Designing a minibinder for Escherichia coli Fic

How can a binder cover nonpolar side chains that lie among charges of both signs? Burying hydrocarbon is generally favorable, but taking water away from a charged group carries a cost. The target, the probable protein adenylyltransferase Fic from Escherichia coli, poses this problem along a helix and its neighboring loops, where leucine, methionine and alanine mix with acids and arginines.

Target sequence: MSDKFGEGRDPYLYPGLDIMRNRLNIRQQQRLEQAAYEMTALRAATIELGPLVRGLPHLRTIHRQLYQDIFDWAGQLREVDIYQGDTPFCHFAYIEKEGNALMQDLEEEGYLVGLEKAKFVERLAHYYCEINVLHPFRVGSGLAQRIFFEQLAIHAGYQLSWQGIEKEAWNQANQSGAMGDLTALQMIFSKVVSEAGESE

Starting binder, 89 residues: SHKGMTAEQLIAYIRGEIQTYRDKVRGHIDEISFEEFLVVLRDFKLEVAGSKDILSFKQRRELSKDLISLLDEYRRLKKEYDEAEARAN

The two are predicted to dock like this:
Amino acid sequence: MSDKFGEGRDPYLYPGLDIMRNRLNIRQQQRLEQAAYEMTALRAATIELGPLVRGLPHLRTIHRQLYQDIFDWAGQLREVDIYQGDTPFCHFAYIEKEGNALMQDLEEEGYLVGLEKAKFVERLAHYYCEINVLHPFRVGSGLAQRIFFEQLAIHAGYQLSWQGIEKEAWNQANQSGAMGDLTALQMIFSKVVSEAGESE
Amino acid sequence: SHKGMTAEQLIAYIRGEIQTYRDKVRGHIDEISFEEFLVVLRDFKLEVAGSKDILSFKQRRELSKDLISLLDEYRRLKKEYDEAEARAN
């Protein structure tokens, strides 16, 4: 067994399978994906907005809330390295340190409260990209960070609507952002962000 | 259709449907596969989401918690049934 770093078997997988260990004892990928989709969607519907406290512990809490039915490690930072295509995410040994530093920067910017829309979009794109590169969980970082930033936007007087965003354009924008070019991501967020109370 | 229902009537209606299915789960756990259960759970979730013209976000969230309770009960009963079957063999 090898992972992308060639050292040994990924402990998150069942022995001899390319399937995540899970609390449902599912050993077939499509069945696990279906169950995870339905169960996380239900859990997401129960998440409350909560107070304006936005740090790495809050992101971990969101992940636990979403994945508690599926993974015993829900809410825990990953202990292996992972990739999106050829692009490595943050090395697992540095996630906590880098994540806390990033969240301190976010806190020092007042969680983006008080910014007019153009500036909010610019700063949102920055922090969204940084959290995406951090990618702190073995599975489910994308969903957890979407909820994290949806809550952040509401507290700042905005709302996020992901409707109509083409999947490949989104993936390409995030890849470009990871390489230092936020232009596409900022353009997408200019469409996603609206003033609170507007509907799409 | 939920045409003409108040929020309270719709909540009671959906909870009645959930309870009817919960009773089926309790009495027929051996006949309900996890995949079949997930289809029913999805249908309830869609019914709750589709009620947004009548139910507030908070009311829909409370119904979603009822669905989580149903999920927890199915998982417990299915685990107990599977363990009992393993011992009988």

All structures and binding outcomes here are computed predictions, and none comes from an assay.

The binder meets the target with its second and third helices. Binder L38, L41, L67 and L71 cover target A35, M39 and L42, while binder E35, K65 and R75 form salt bridges with target R31, E48 and D69, respectively. Each variant is compared with its parent, the best design so far.

Variant 1. F34→W + R42→H + R75→N makes no appreciable difference to predicted complex formation. In the parent, binder F34 rests against target L24 and A35, binder R42 lies along target E38, and binder R75 pairs with target D69. The variant cannot be placed reliably on the target, so its contacts offer no explanation. The starting design remains the parent.

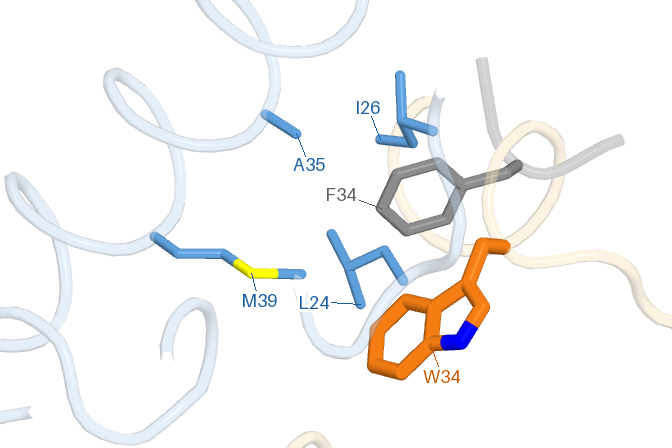
Binder F34→W beside target L24, I26, A35 and M39, with the old side chain gray, the new one orange and the target's residues blue. Dashes in these pictures mark polar contacts in a single prediction; the text counts only contacts that most of the models share.

Variant 2. The complex bearing K45→R + K58→Q is likely far tighter than the parent's. On binder helix 2, K45 only grazes target E38, A41 and L42, whereas R45 forms a salt bridge with the first and lies against the other two. Arginine's longer reach and flat guanidinium group plausibly suit a spot where an acid adjoins nonpolar surface. Binder position 58 has no lasting contact before or after, which points to R45, although neither swap is tested alone. Binder R61 also takes over the bridge to target E48 from binder K65 and hydrogen-bonds to the backbone of target T46. Both swaps are carried forward.

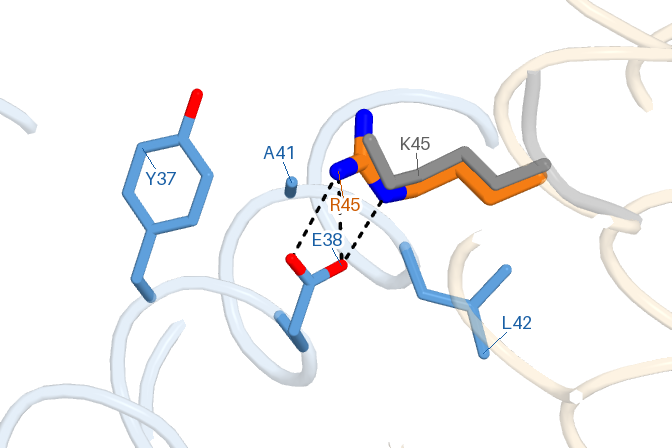
Binder K45→R with target Y37, E38, A41 and L42.

Variant 3. According to the prediction, R61→H + S64→L + I68→W makes the binder much worse at holding the target. On helix 3, H61 still touches target T46 but lacks the arginine's backbone hydrogen bond and its bridge to target E48. Binder L64 settles against target L42, A45 and T46, and binder W68 adds target M39 and D69 to the isoleucine's contacts. More contact need not mean a better fit: the bulky indole may be hard to accommodate, though its effect cannot be separated from the others. The parent stays.

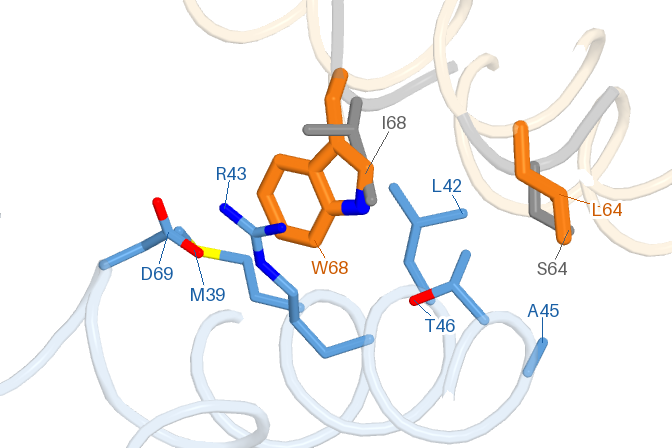
Binder I68→W + S64→L against target M39, L42, R43, A45, T46 and D69.

Variant 4. The binder is altered by E35→W + R45→W + R75→D, and its predicted grip is greatly loosened. The replaced residues form salt bridges with target R31, E38 and D69, respectively. Tryptophan cannot supply a charge, and the new aspartate would face another acid if the binder stayed in place. Lost charge pairing is a reasonable inference, but the variant's position on the target is uncertain. The swaps are dropped.

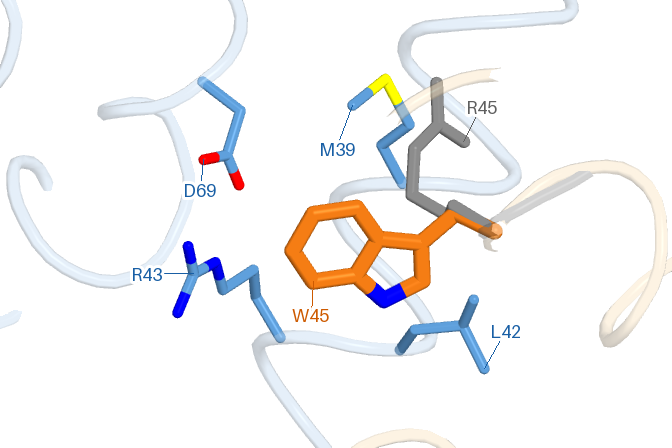
Binder R45→W near target M39, L42, R43 and D69, with the old binder laid onto the new pose.

Variant 5. The F57→R + R61→L variant probably binds about as strongly as the parent. Binder L61 gives up the arginine's polar bonds but still lies against target T46 and E48. Meanwhile binder K65 regains its bridge to target E48, and binder R57 hydrogen-bonds to the backbone of target I47, a residue the phenylalanine only brushed. These gains may offset the losses. The parent is unchanged.

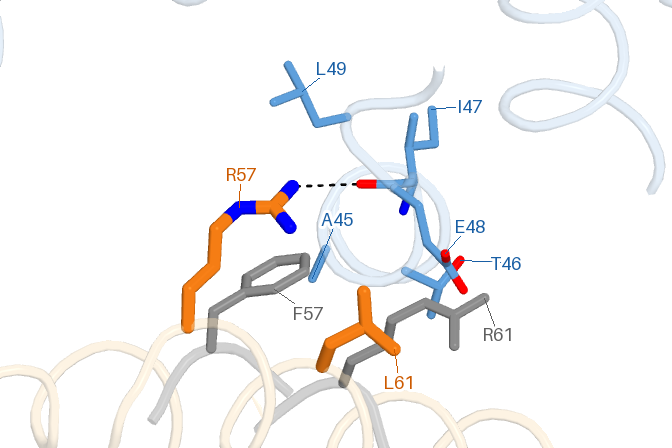
Binder R61→L + F57→R alongside target A45, T46, I47, E48 and L49.

Variant 6. For K24→Y + F34→L + S64→Y, the computed consequence is a gain in binding. Binder Y64 covers target L42 and A45, nonpolar surface that serine scarcely reaches. Binder L34 touches target L24 and A35 more lightly than phenylalanine does, and position 24, on binder helix 1, has no persistent contact either way. Added burial by the tyrosine is one possible cause, but the comparison isolates none of the swaps. This variant becomes the parent.

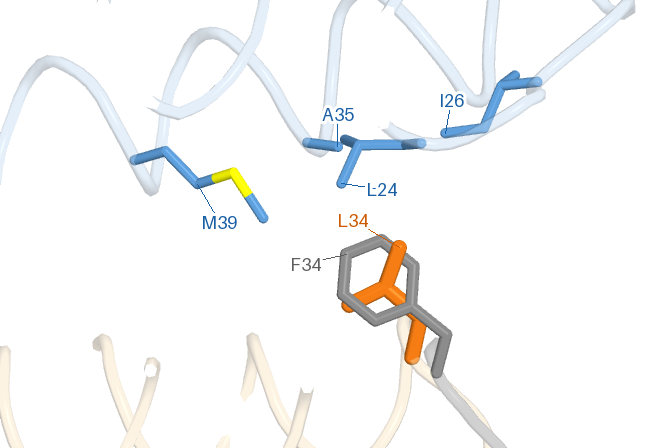
Binder F34→L among target L24, I26, A35 and M39.

Variant 7. The complex bearing F57→R + Y64→S + D72→E is likely about as tight as the parent's. Binder D72 sits near target D69, a like charge, while the longer E72 reaches target R43 to form a salt bridge. Against that, binder position 57 loses contact with target E48, and position 64 keeps target A45 but releases L42. The effects may cancel, or each may be small. The parent is retained.

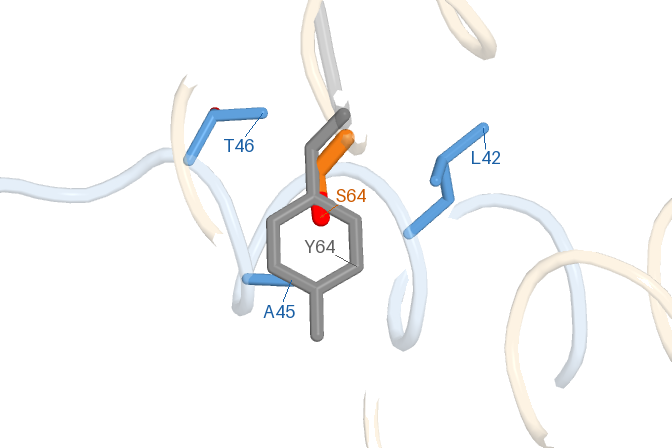
Binder Y64→S opposite target L42, A45 and T46.

Variant 8. E35→D + Q58→R + Y64→F is predicted to make the binder worse at holding the target. Binder D35 keeps the bridge to target R31, and binder F64 still covers target L42 and A45. Binder R58, however, lacks the hydrogen bond that Q58 makes to target E48 in this parent. That loss, the shorter acid or the missing hydroxyl could each contribute, and the contacts do not settle which. None of the swaps is kept.

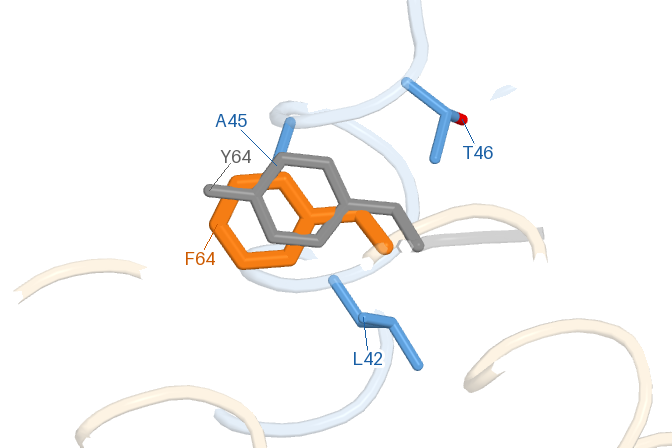
Binder Y64→F with target L42, A45 and T46.

Variant 9. The binder receives F57→R + Y64→S, and its modelled grip stays much as it was. Binder position 57 leaves target E48 for L49 and E200, making a backbone hydrogen bond with the latter, while binder S64 again falls short of target L42. This is variant 7 without D72→E, so the bridge to target R43 appears to add little in this setting. The parent stands.

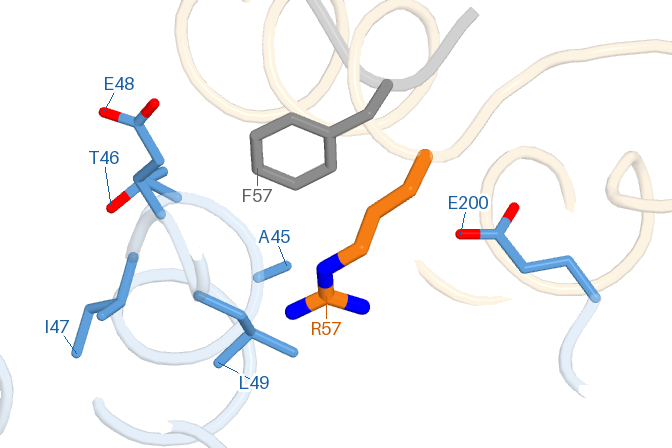
Binder F57→R near target I47, E48, L49 and E200.

Variant 10. The F57→R + Y64→A + I68→V variant probably binds about as well as the parent. Binder R57 forms a salt bridge with target E200 and a hydrogen bond to the backbone of target I47. Binder A64 sits against target A45 and T46, and binder V68 preserves the isoleucine's contacts with target L42 and R43. This stretch of helix 3 seems to tolerate smaller side chains, at least alongside R57. Nothing is carried forward.

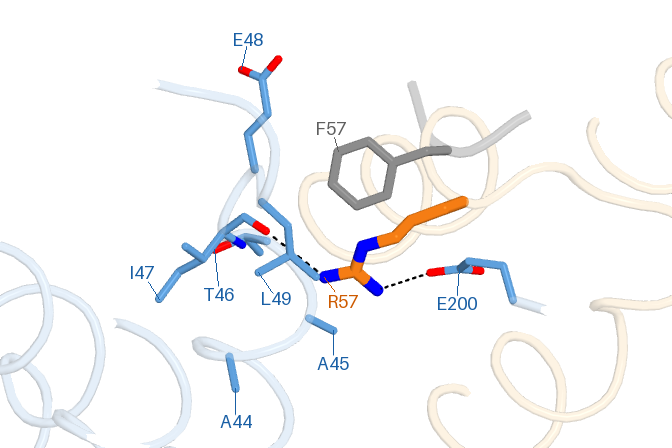
Binder F57→R with target residues A44 through L49 and E200.

Variant 11. F57→R + R61→L + Y64→N has essentially no consequence for predicted binding. Binder R57 only skims target L49, while binder N64 maintains contact with target L42 and A45. As in variant 5, binder L61 rests on target T46 and E48, and binder K65 picks up the salt bridge. Target E48 can apparently take its positive partner from either of two successive helical turns. The parent stays.

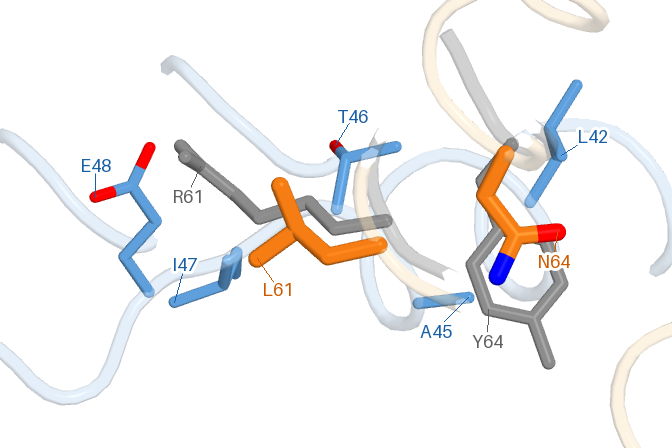
Binder R61→L + Y64→N facing target L42, A45, T46, I47 and E48.

Variant 12. The complex bearing L41→F + R45→W + R75→Q is likely far looser than the parent's. In the parent, binder L41 and R45 both lean on target L42, and binder R45 and R75 pair with target E38 and D69. The aromatic rings may crowd the target helix just as those charge pairs disappear, though no dependable structure is available to confirm it. R45→W also appears in variant 4, which makes it a suspect without isolating it. The swaps are discarded.

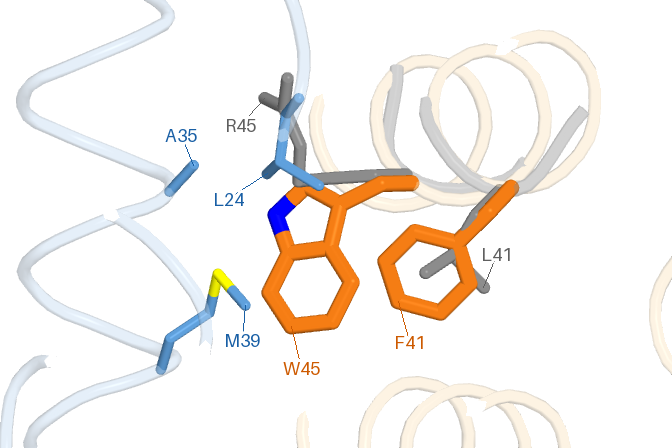
Binder R45→W + L41→F near target L24, A35 and M39, with the old binder superimposed on the new pose.

Variant 13. By the prediction, L38→H + K52→H + Y64→S leaves the binder much less able to hold the target. The parent's L38 nestles against target A35, E38 and M39, whereas its loop residue K52 hardly reaches target E200. Since Y64→S is tolerated in variants 7 and 9, a polar histidine in the leucine's largely nonpolar seat is the likeliest cause. The new complex is too uncertain to check this. The parent is kept.

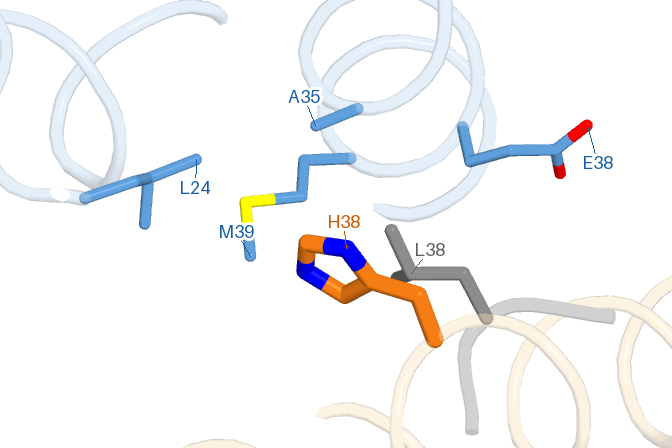
Binder L38→H beside target L24, A35, E38 and M39.

Variant 14. The binder is altered by I68→A + D72→E + R75→L, and its predicted grip tightens. Binder A68 draws back from target L42 and R43, and binder E72 bridges to R43 in place of the aspartate's close approach to target D69. Binder L75 still touches target D69, giving up the arginine's polar bonds there but also removing a positive charge near target R23. Relief of both like-charge pairings may explain the gain. Because D72→E adds little in variant 7, the accompanying swaps or the different background probably matter. All three are kept.

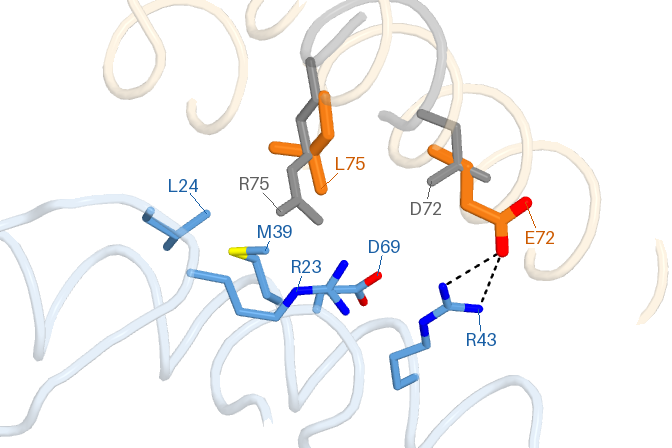
Binder R75→L + D72→E with target R23, L24, M39, R43 and D69.

Variant 14 is the best design overall, with a confidently modelled interface and much better predicted binding than the start. It carries K24→Y + F34→L + K45→R + K58→Q + S64→Y + I68→A + D72→E + R75→L.

Final binder: SHKGMTAEQLIAYIRGEIQTYRDYVRGHIDEISLEEFLVVLRDFRLEVAGSKDILSFQQRRELYKDLASLLEEYLRLKKEYDEAEARAN

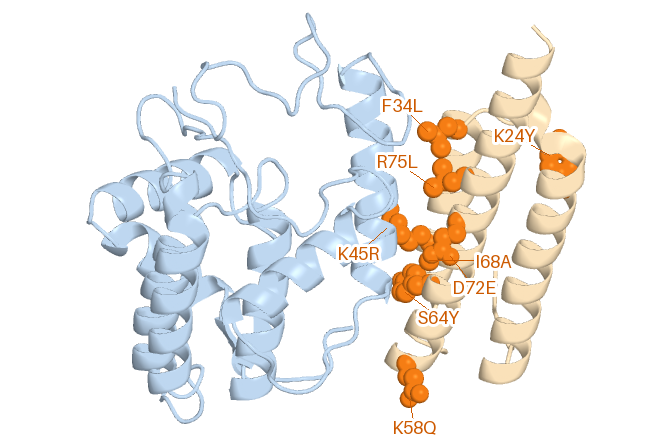
The whole final complex, with the target pale blue, the binder pale orange and the side chains that differ from the start as orange spheres.

The predictions favor a nonpolar strip along the target helix, bordered by matched charges. Binder leucines 38, 41, 67 and 71 cover target A35, M39 and L42, while leucines 34 and 75 meet the target's loops at L24 and D69. Arginine at binder position 45, part of the largest gain, both pairs with target E38 and covers target A41 and L42. Around this core, the favored design has glutamates at 35 and 72 for target R31 and R43, and a positive side chain at 61 or 65 for target E48.

Binder positions 57 and 64 appear permissive, and 68 accepts isoleucine, valine or alanine. The predictions disfavor combinations that put histidine at binder position 38, place bulky aromatics at 41, 45 or 68, or remove several salt bridges at once. They also disfavor E35→D + Q58→R + Y64→F, so even mild-looking swaps deserve caution.